# Tuning a helical minibinder against a Lotharella oceanica Cx9C protein

Target sequence: MPYPDSKDATPEHADYIVKIMTEKYCKTQLGRIQRCENAVTPDPNNCDIARTGFRKCEKDLGRQILKLCNPKFMSLTECMVKKGVPACTGEVDTMWACFKKNIKSGAAASKF

Starting binder sequence: MSKMQQEINDLAIELIDKSGGNSEAIKKALYDLIQYAKKKYKGADDDDLNLAISTLKLVIALYD

In silico complex, binder last:
């Protein structure tokens, strides 16, 4: 394993972050993908549009984390690296509280 | 955040904005920022630097 005694993020931490952040921030876009993929006759163009919307949402999410709530996100990162993901529910909640407060009035506010 | 962490964060935001929305360009720019920060803030064992780097690695994952 690449992290025997370091405070470095792992691929497992990355997968968790992508999952929890996109499930809430990009919920609408994920829903569009799911509806398209579950259609009786999926339209490839419609599914591509839905996937493009999701990738755009992911790009926006990365920027917003750094701009609005990076101190809270850094605390979550530190918790995951030091204690492991299950121990960090409080830091996840704090991160989302920050995000809801700061995103509410922005151009992307409807994502929550 | 420390002054160093704020400088790294400001650079990351600027690089994302300049990359034109292309995920591969964003990932490369942020990876290059990580390498730049390791060289610029060489004192290497600083917990603040390591945390900033780990945080950027997690942000990079959003662009996979």
């Amino acid at each position: 394993m690449p992290y025997p005694d370091s405070k470095d993020a792992t691929p497992e931490h990355a997968d968790y972050i992508v999952k929890i952040m996109t499930e809430k921030y990009c919920k609408t876009q994920l829903g569009r993908i799911q509806r398209c993929e579950n259609a009786v006759t999926p339209d490839p163009n419609n599914c591509d549009i839905a996937r493009t919307g999701f990738r755009k949402c992911e790009k926006d999410l990365g920027r917003q984390i750094l701009k609005l709530c990076n101190p809270k996100f850094m605390s979550l990162t530190e918790c995951m690296v030091k204690k492991g993901v299950p121990a960090c529910t409080g830091e996840v909640d704090t991160m989302w509280a920050c995000f809801k407060k700061n995103i509410k009035s922005g151009a992307a506010a409807s994502k929550f | 955040m420390s002054k160093m962490q704020q400088e790294i964060n400001d650079l990351a935001i600027e690089l994302i904005d300049k990359s034109g929305g292309n995920s591969e360009a964003i990932k490369k720019a942020l990876y290059d920022l990580i390498q730049y920060a390791k060289k610029k803030y060489k004192g290497a064992d600083d917990d603040d630097l390591n945390l900033a780097i780990s945080t950027l690695k997690l942000v990079i994952a959003l662009y996979d």

The target is the IMS import disulfide relay-system CHCH-CHCH-like Cx9C domain-containing protein of Lotharella oceanica, or possibly one domain of it. The binder has 64 residues and engages it through helices 1 and 3. Helix 3 lies across a largely nonpolar surface that includes target Ala14, Val18, Leu61, Phe73 and Met74, and reaches the target loop from Lys7 to Ala9. Helix 1 runs alongside target Arg63, Leu66 and Asn70.

All structures and binding outcomes here are computed, and none has been measured. Each candidate is made from and compared with the parent sequence, the best design up to that point.

## 1. Ala12Val

Binder Ala12, in helix 1, only grazes target Leu66. The Ala12Val variant shows greatly reduced predicted binding, and the parent sequence stays. No reliable bound arrangement emerges, so the cause is uncertain. Valine is bulkier and less suited to a helix than alanine, and may disturb the binder's own packing.

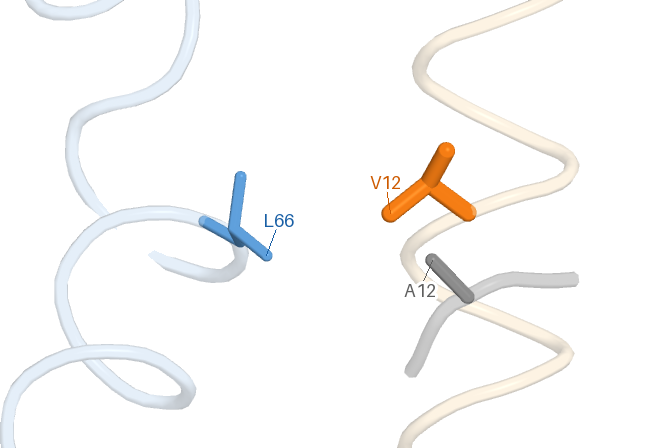
Ala12Val beside target Leu66, with the old side chain in gray, the new one in orange and the target in blue. Dashes in these pictures mark polar contacts in a single prediction; the text follows the consensus of the predictions, so the two can differ.

## 2. Leu51Val

Binder Leu51, in helix 3, rests against target Met74, Thr77 and Glu78. Following Leu51Val, modelled binding is essentially unchanged, and leucine is retained.

Valine still reaches Met74 and Glu78 but not Thr77, and binder Ile16 leaves target Arg63. Other gains may offset these losses: binder Asp47 forms a salt bridge with target Lys82, and binder Thr55 hydrogen-bonds to target Thr77.

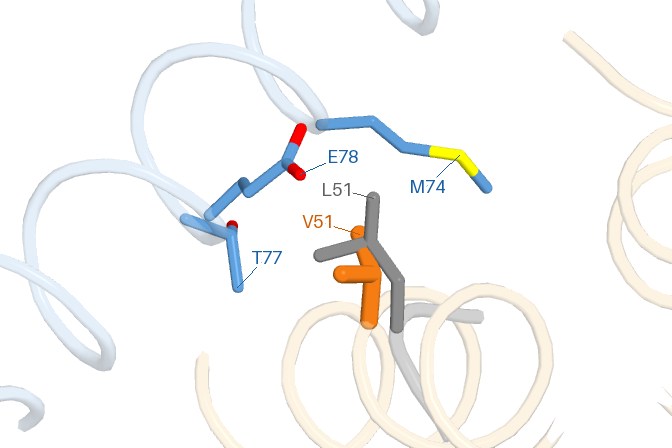
Leu51Val with target Met74, Thr77 and Glu78.

## 3. Ile13Ala/Val59Met

Binder Ile13 in helix 1 and Val59 in helix 3 both meet target Leu66, and Ile13 also touches target Lys67. Predicted binding after Ile13Ala/Val59Met deteriorates sharply, and the pair is discarded.

The binder can no longer be placed with confidence. Alanine may uncover Leu66, or the longer methionine may crowd it, but the effects cannot be separated.

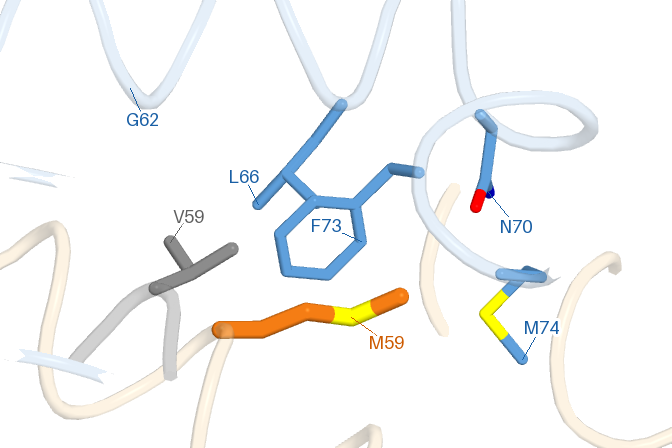
Val59Met among target Gly62, Leu66, Asn70, Phe73 and Met74.

## 4. Asn9Gln

Binder Asn9, in helix 1, hydrogen-bonds to the backbone of target Leu66 and to target Asn70, against which it also rests. The Asn9Gln variant is predicted to bind far more weakly and is not kept.

Glutamine preserves the backbone bond and still touches Asn70 but no longer bonds to it, while binder Met1 loses target Pro71. The extra methylene probably carries the amide beyond the point where it can serve both partners.

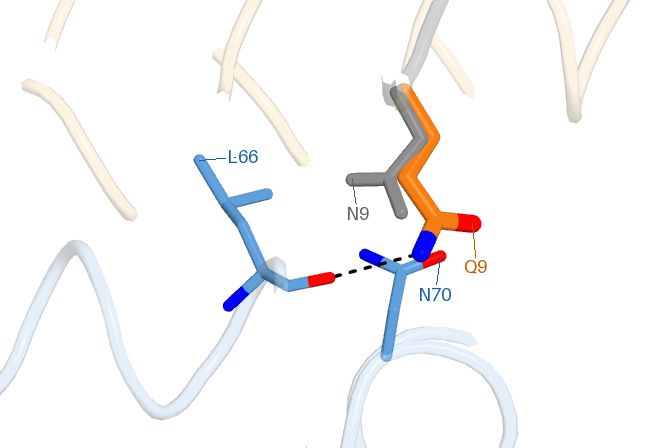
Asn9Gln beside target Leu66 and Asn70.

## 5. Asp17Pro/Leu62Tyr

Binder Asp17, in helix 1, forms a salt bridge with target Arg63, and binder Leu62, in helix 3, contacts target Val18 and Leu61. Following Asp17Pro/Leu62Tyr, the complex shows impaired predicted binding, so the parent sequence stands.

Proline makes no lasting target contact. Tyrosine keeps the leucine's partners, adds target Met21, Gly62 and Ile65, and hydrogen-bonds to the backbone of target Ile17. The cost could come from the lost salt bridge, from proline straining the helix or from a hydroxyl in nonpolar surroundings.

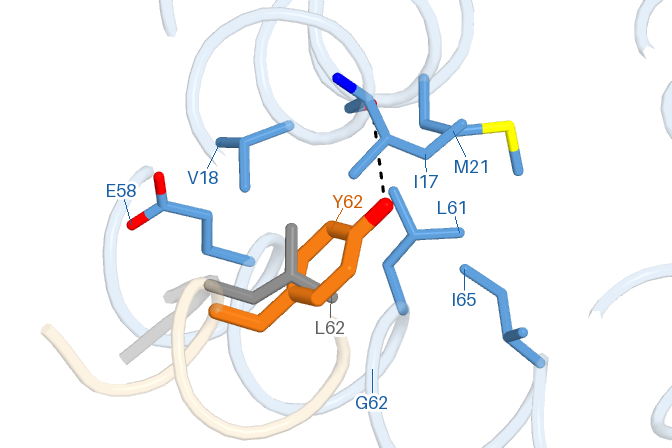
Leu62Tyr among target Ile17, Val18, Met21, Leu61 and Ile65.

## 6. Asn9Val

Asn9Val removes the binder amide that links target Leu66 and Asn70. Computed binding declines, and asparagine stays. Valine lies against both target residues, but its side chain cannot hydrogen-bond, and binder Met1 again loses target Pro71. Nonpolar contact alone appears to be an inadequate substitute here.

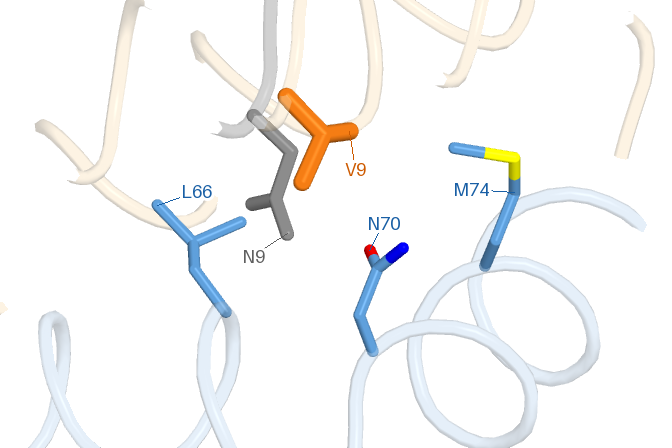
Asn9Val with target Leu66, Asn70 and Met74.

## 7. Tyr63Trp

Binder Tyr63, near the end of helix 3, leans on target Lys59 and hydrogen-bonds to its backbone. The Tyr63Trp variant shows about the same predicted binding and is not adopted.

Tryptophan bonds instead to the backbone of target Glu58 and covers target Glu58, Lys59 and Gly62. Binder Ile26, Leu56 and Val59 gain contact with target Lys59, Leu66 and Phe73, respectively. Either aromatic residue seems acceptable, though the contacts do not explain why the broader interface brings no benefit.

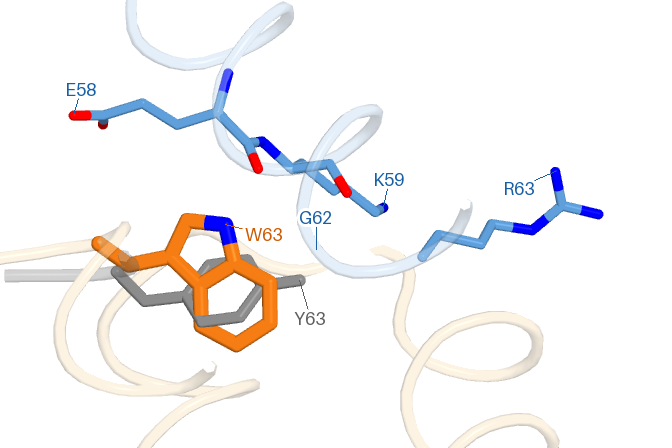
Tyr63Trp against target Glu58, Lys59, Gly62 and Arg63.

## 8. Met1Asn/Asn9Arg

The binder's N-terminal Met1 lies over target Asn70, Pro71 and Met74, near the bonds from binder Asn9 to target Leu66 and Asn70. Following Met1Asn/Asn9Arg, modelled binding is impaired, and neither replacement is kept.

The new Asn1 only brushes Pro71 and Met74, and binder Thr55 loses Met74. Arginine touches Leu66 and Asn70 and bonds to the target backbone at Leu66 and Lys67, but makes no bond to Asn70. That missing bond and the thinner cover over Met74 may both contribute.

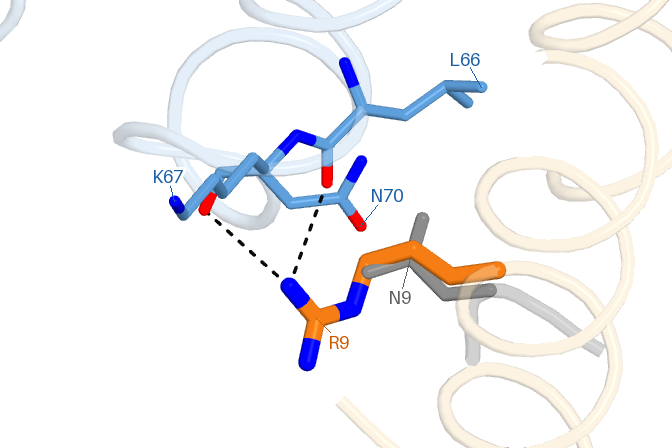
Asn9Arg beside target Leu66, Lys67 and Asn70.

## 9. Leu58Phe/Leu62Met

Binder Leu58, in helix 3, is surrounded by target Ala9, His13, Ala14, Phe73 and Thr77, while binder Leu62 meets target Val18 and Leu61. Expected binding after Leu58Phe/Leu62Met falls steeply, and the parent sequence stays.

No dependable complex is obtained. A rigid ring may not fit the enclosed space around Leu58, although the methionine could also be responsible.

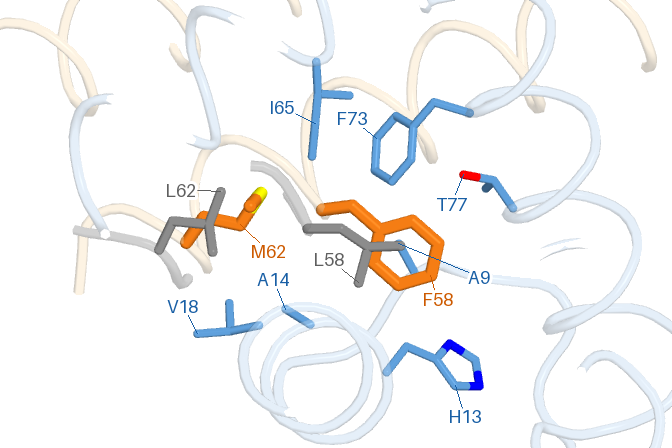
Leu58Phe/Leu62Met among target Ala9, His13, Ala14, Val18, Ile65, Phe73 and Thr77.

## 10. Asn50Gln/Ser54Asn

In helix 3, binder Asn50 has no persistent target contact, and binder Ser54 hydrogen-bonds to the target backbone at Lys7 and Ala9. The Asn50Gln/Ser54Asn variant shows improved predicted binding and becomes the parent sequence.

Gln50 reaches target Lys7 and hydrogen-bonds to target Asp8. Asn54 keeps the backbone bonds and also rests against Asp8 and Ala9, although binder Lys57 loses its salt bridge to Asp8. The longer neutral side chains probably hold the target loop more fully, but neither can be credited alone.

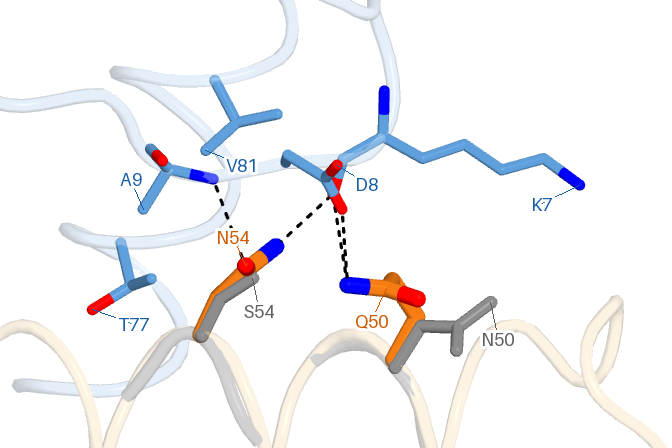
Asn50Gln/Ser54Asn with target Lys7, Asp8, Ala9, Thr77 and Val81.

## 11. Leu51Phe/Asn54Glu

Binder Leu51 contacts target Met74, Thr77 and Glu78, and binder Asn54 bonds to the backbone of the target loop. Following Leu51Phe/Asn54Glu, predicted binding is severely impaired, and the pair is dropped.

The binder's placement becomes uncertain. Glutamate would bring negative charge near target Asp8 and remove a hydrogen-bond donor, while phenylalanine might crowd the target helix. Either could account for the loss.

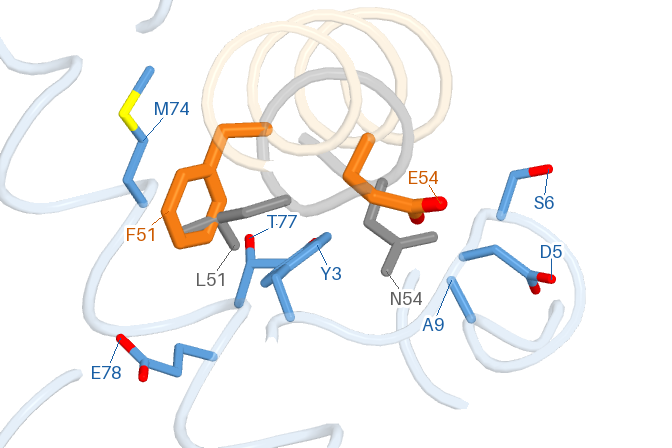
Leu51Phe/Asn54Glu with target Tyr3, Asp5, Ser6, Ala9, Met74, Thr77 and Glu78.

## 12. Leu62Ser

Leu62Ser puts a small polar side chain where the binder meets target Val18 and Leu61. Computed binding deteriorates greatly, and the replacement is rejected. There is no trustworthy complex to inspect, but the result suggests that this part of the target needs substantial hydrophobic cover.

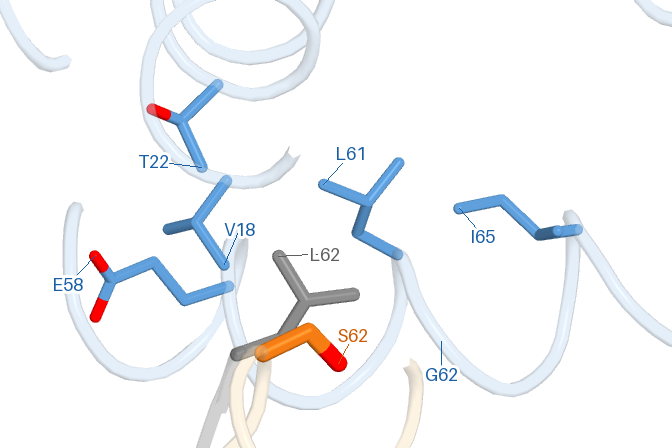
Leu62Ser near target Val18, Thr22, Leu61 and Ile65.

## 13. Asn9Ser

In the current parent sequence, binder Asn9 touches and hydrogen-bonds to both target Leu66 and Asn70. The Asn9Ser variant shows reduced predicted binding and is set aside.

Serine keeps only the bond to Asn70 and is probably too short to reach the Leu66 backbone. Like glutamine, valine and arginine, it fails to reproduce the bridge that asparagine makes, although this does not explain why glutamine fares worst.

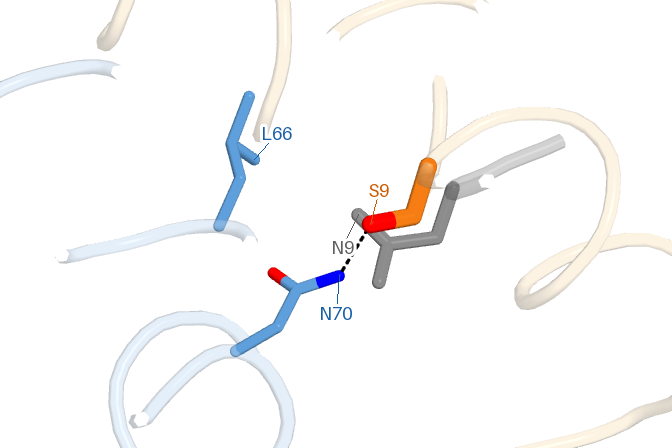
Asn9Ser beside target Leu66 and Asn70.

## 14. Met1His/Leu62Tyr

Binder Met1 covers target Asn70, Pro71 and Met74, and binder Leu62 adjoins target Val18 and Leu61. Following Met1His/Leu62Tyr, modelled binding is far weaker, and the parent sequence is retained.

The prediction yields no convincing bound structure. Tyrosine at position 62 has now appeared in two weaker candidates, but always with another replacement, so its own effect is unresolved. Losing the flexible, nonpolar methionine may also matter.

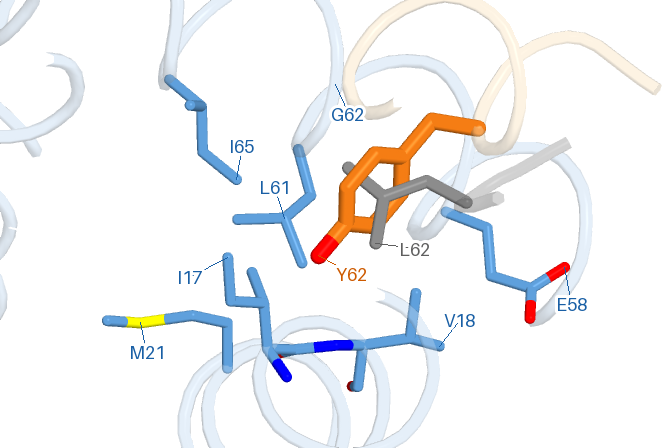
Leu62Tyr with target Ile17, Val18, Met21, Leu61 and Ile65.

## 15. Leu62Phe

Leu62Phe places an aromatic ring where the binder's leucine touches target Val18 and Leu61. Predicted binding improves, and this candidate becomes the parent sequence.

Phenylalanine keeps those partners and adds target Ile17, Met21, Gly62 and Ile65. Binder Val59 and Tyr63 also settle against target Gly62, and Tyr63 gains a hydrogen bond to the backbone of target Arg63. The ring appears to fill a hydrophobic pocket between target helices that leucine only partly occupies. Ring size alone is therefore unlikely to explain the tyrosine results.

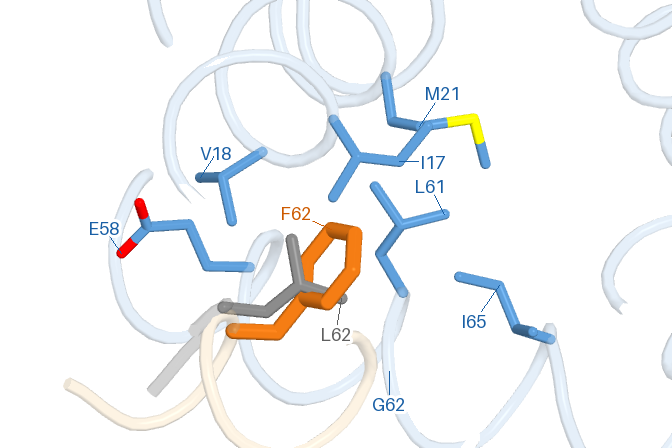
Leu62Phe among target Ile17, Val18, Met21, Leu61, Gly62 and Ile65.

## 16. Ala44Ser/Phe62Leu

Binder Ala44 lies in a loop with no regular target contact, while binder Phe62 occupies the hydrophobic pocket. The Ala44Ser/Phe62Leu variant shows reduced computed binding and is not carried forward.

Serine likewise makes no lasting contact. Leucine reaches only target Val18 and Leu61, and binder Val59 loses target Gly62. Because the preceding candidate isolates the exchange at position 62, removal of the ring is the likely cause.

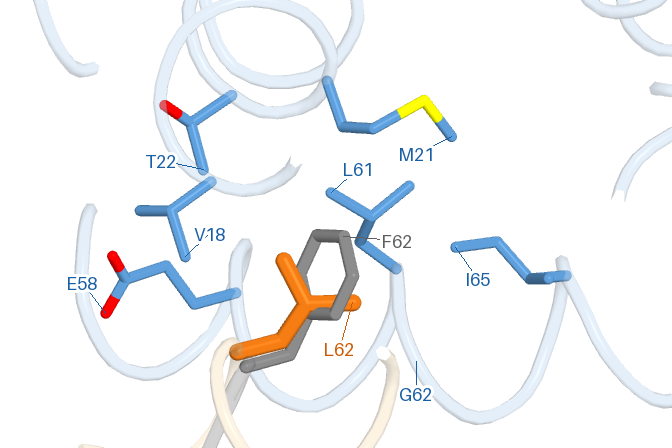
Phe62Leu with target Val18, Met21, Leu61, Gly62 and Ile65.

## 17. Lys38Arg/Thr55Val

Binder Lys38, in helix 2, has no stable target partner, and binder Thr55, in helix 3, sits against target Phe73 and Met74. Following Lys38Arg/Thr55Val, expected binding is about the same, and the parent sequence stays.

Arginine only skims target Asp8. Valine keeps the threonine's contacts and adds target Thr77, which suggests that a small branched shape matters more here than the hydroxyl.

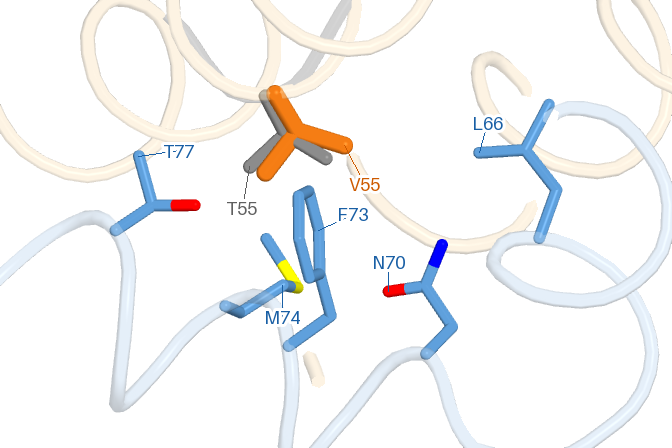
Thr55Val among target Leu66, Asn70, Phe73, Met74 and Thr77.

## 18. Glu7Lys

Binder Glu7, in helix 1, makes no sustained contact with the target. Predicted binding after Glu7Lys remains comparable, and glutamate is retained. Lysine also stays out of the interface, which probably explains why reversing the charge has little effect.

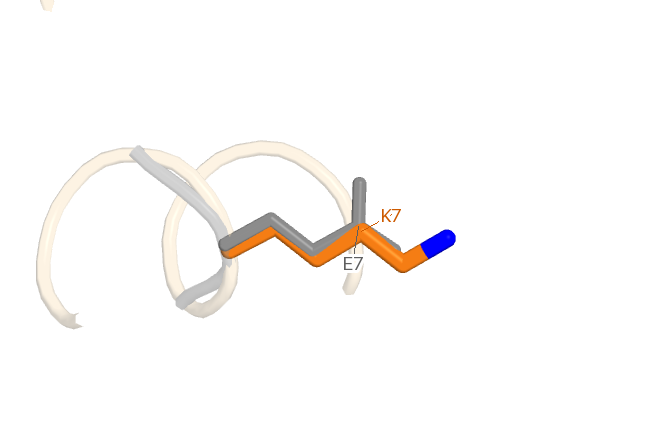
Glu7Lys on the binder, with no target residue close enough to be drawn.

## The final design and what the target favors

The best design is candidate 15, which carries Asn50Gln/Ser54Asn/Leu62Phe. It is predicted to bind far better than the starting design, and its interface is modelled with confidence.

Final binder sequence: MSKMQQEINDLAIELIDKSGGNSEAIKKALYDLIQYAKKKYKGADDDDLQLAINTLKLVIAFYD

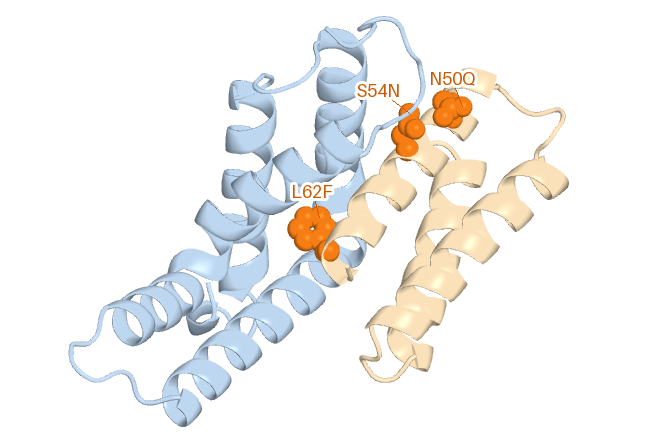
The whole final complex, with the target in pale blue, the binder in pale orange and the side chains of Asn50Gln/Ser54Asn/Leu62Phe as orange spheres.

The predictions favor a largely nonpolar face on binder helix 3, with Leu58 enclosed near target Ala14 and Phe73, Val59 against target Leu66, and Phe62 in the pocket around target Val18, Met21 and Ile65. Around this core they favor neutral amides of suitable length. Binder Asn9 bridges the target's Leu66 backbone and Asn70, while binder Gln50 and Asn54, tested as a pair, engage the loop from target Lys7 to Ala9.

There is latitude for valine at binder positions 51 and 55, tryptophan at 63, arginine at 38 and lysine at 7. The predictions argue against replacing Asn9, putting valine at 12 or shrinking the side chain at 62. Less certainly, because the evidence comes from paired replacements, they favor keeping binder Met1 and Ile13 and avoiding proline at 17, glutamate at 54, tyrosine at 62 and larger side chains at 51, 58 and 59.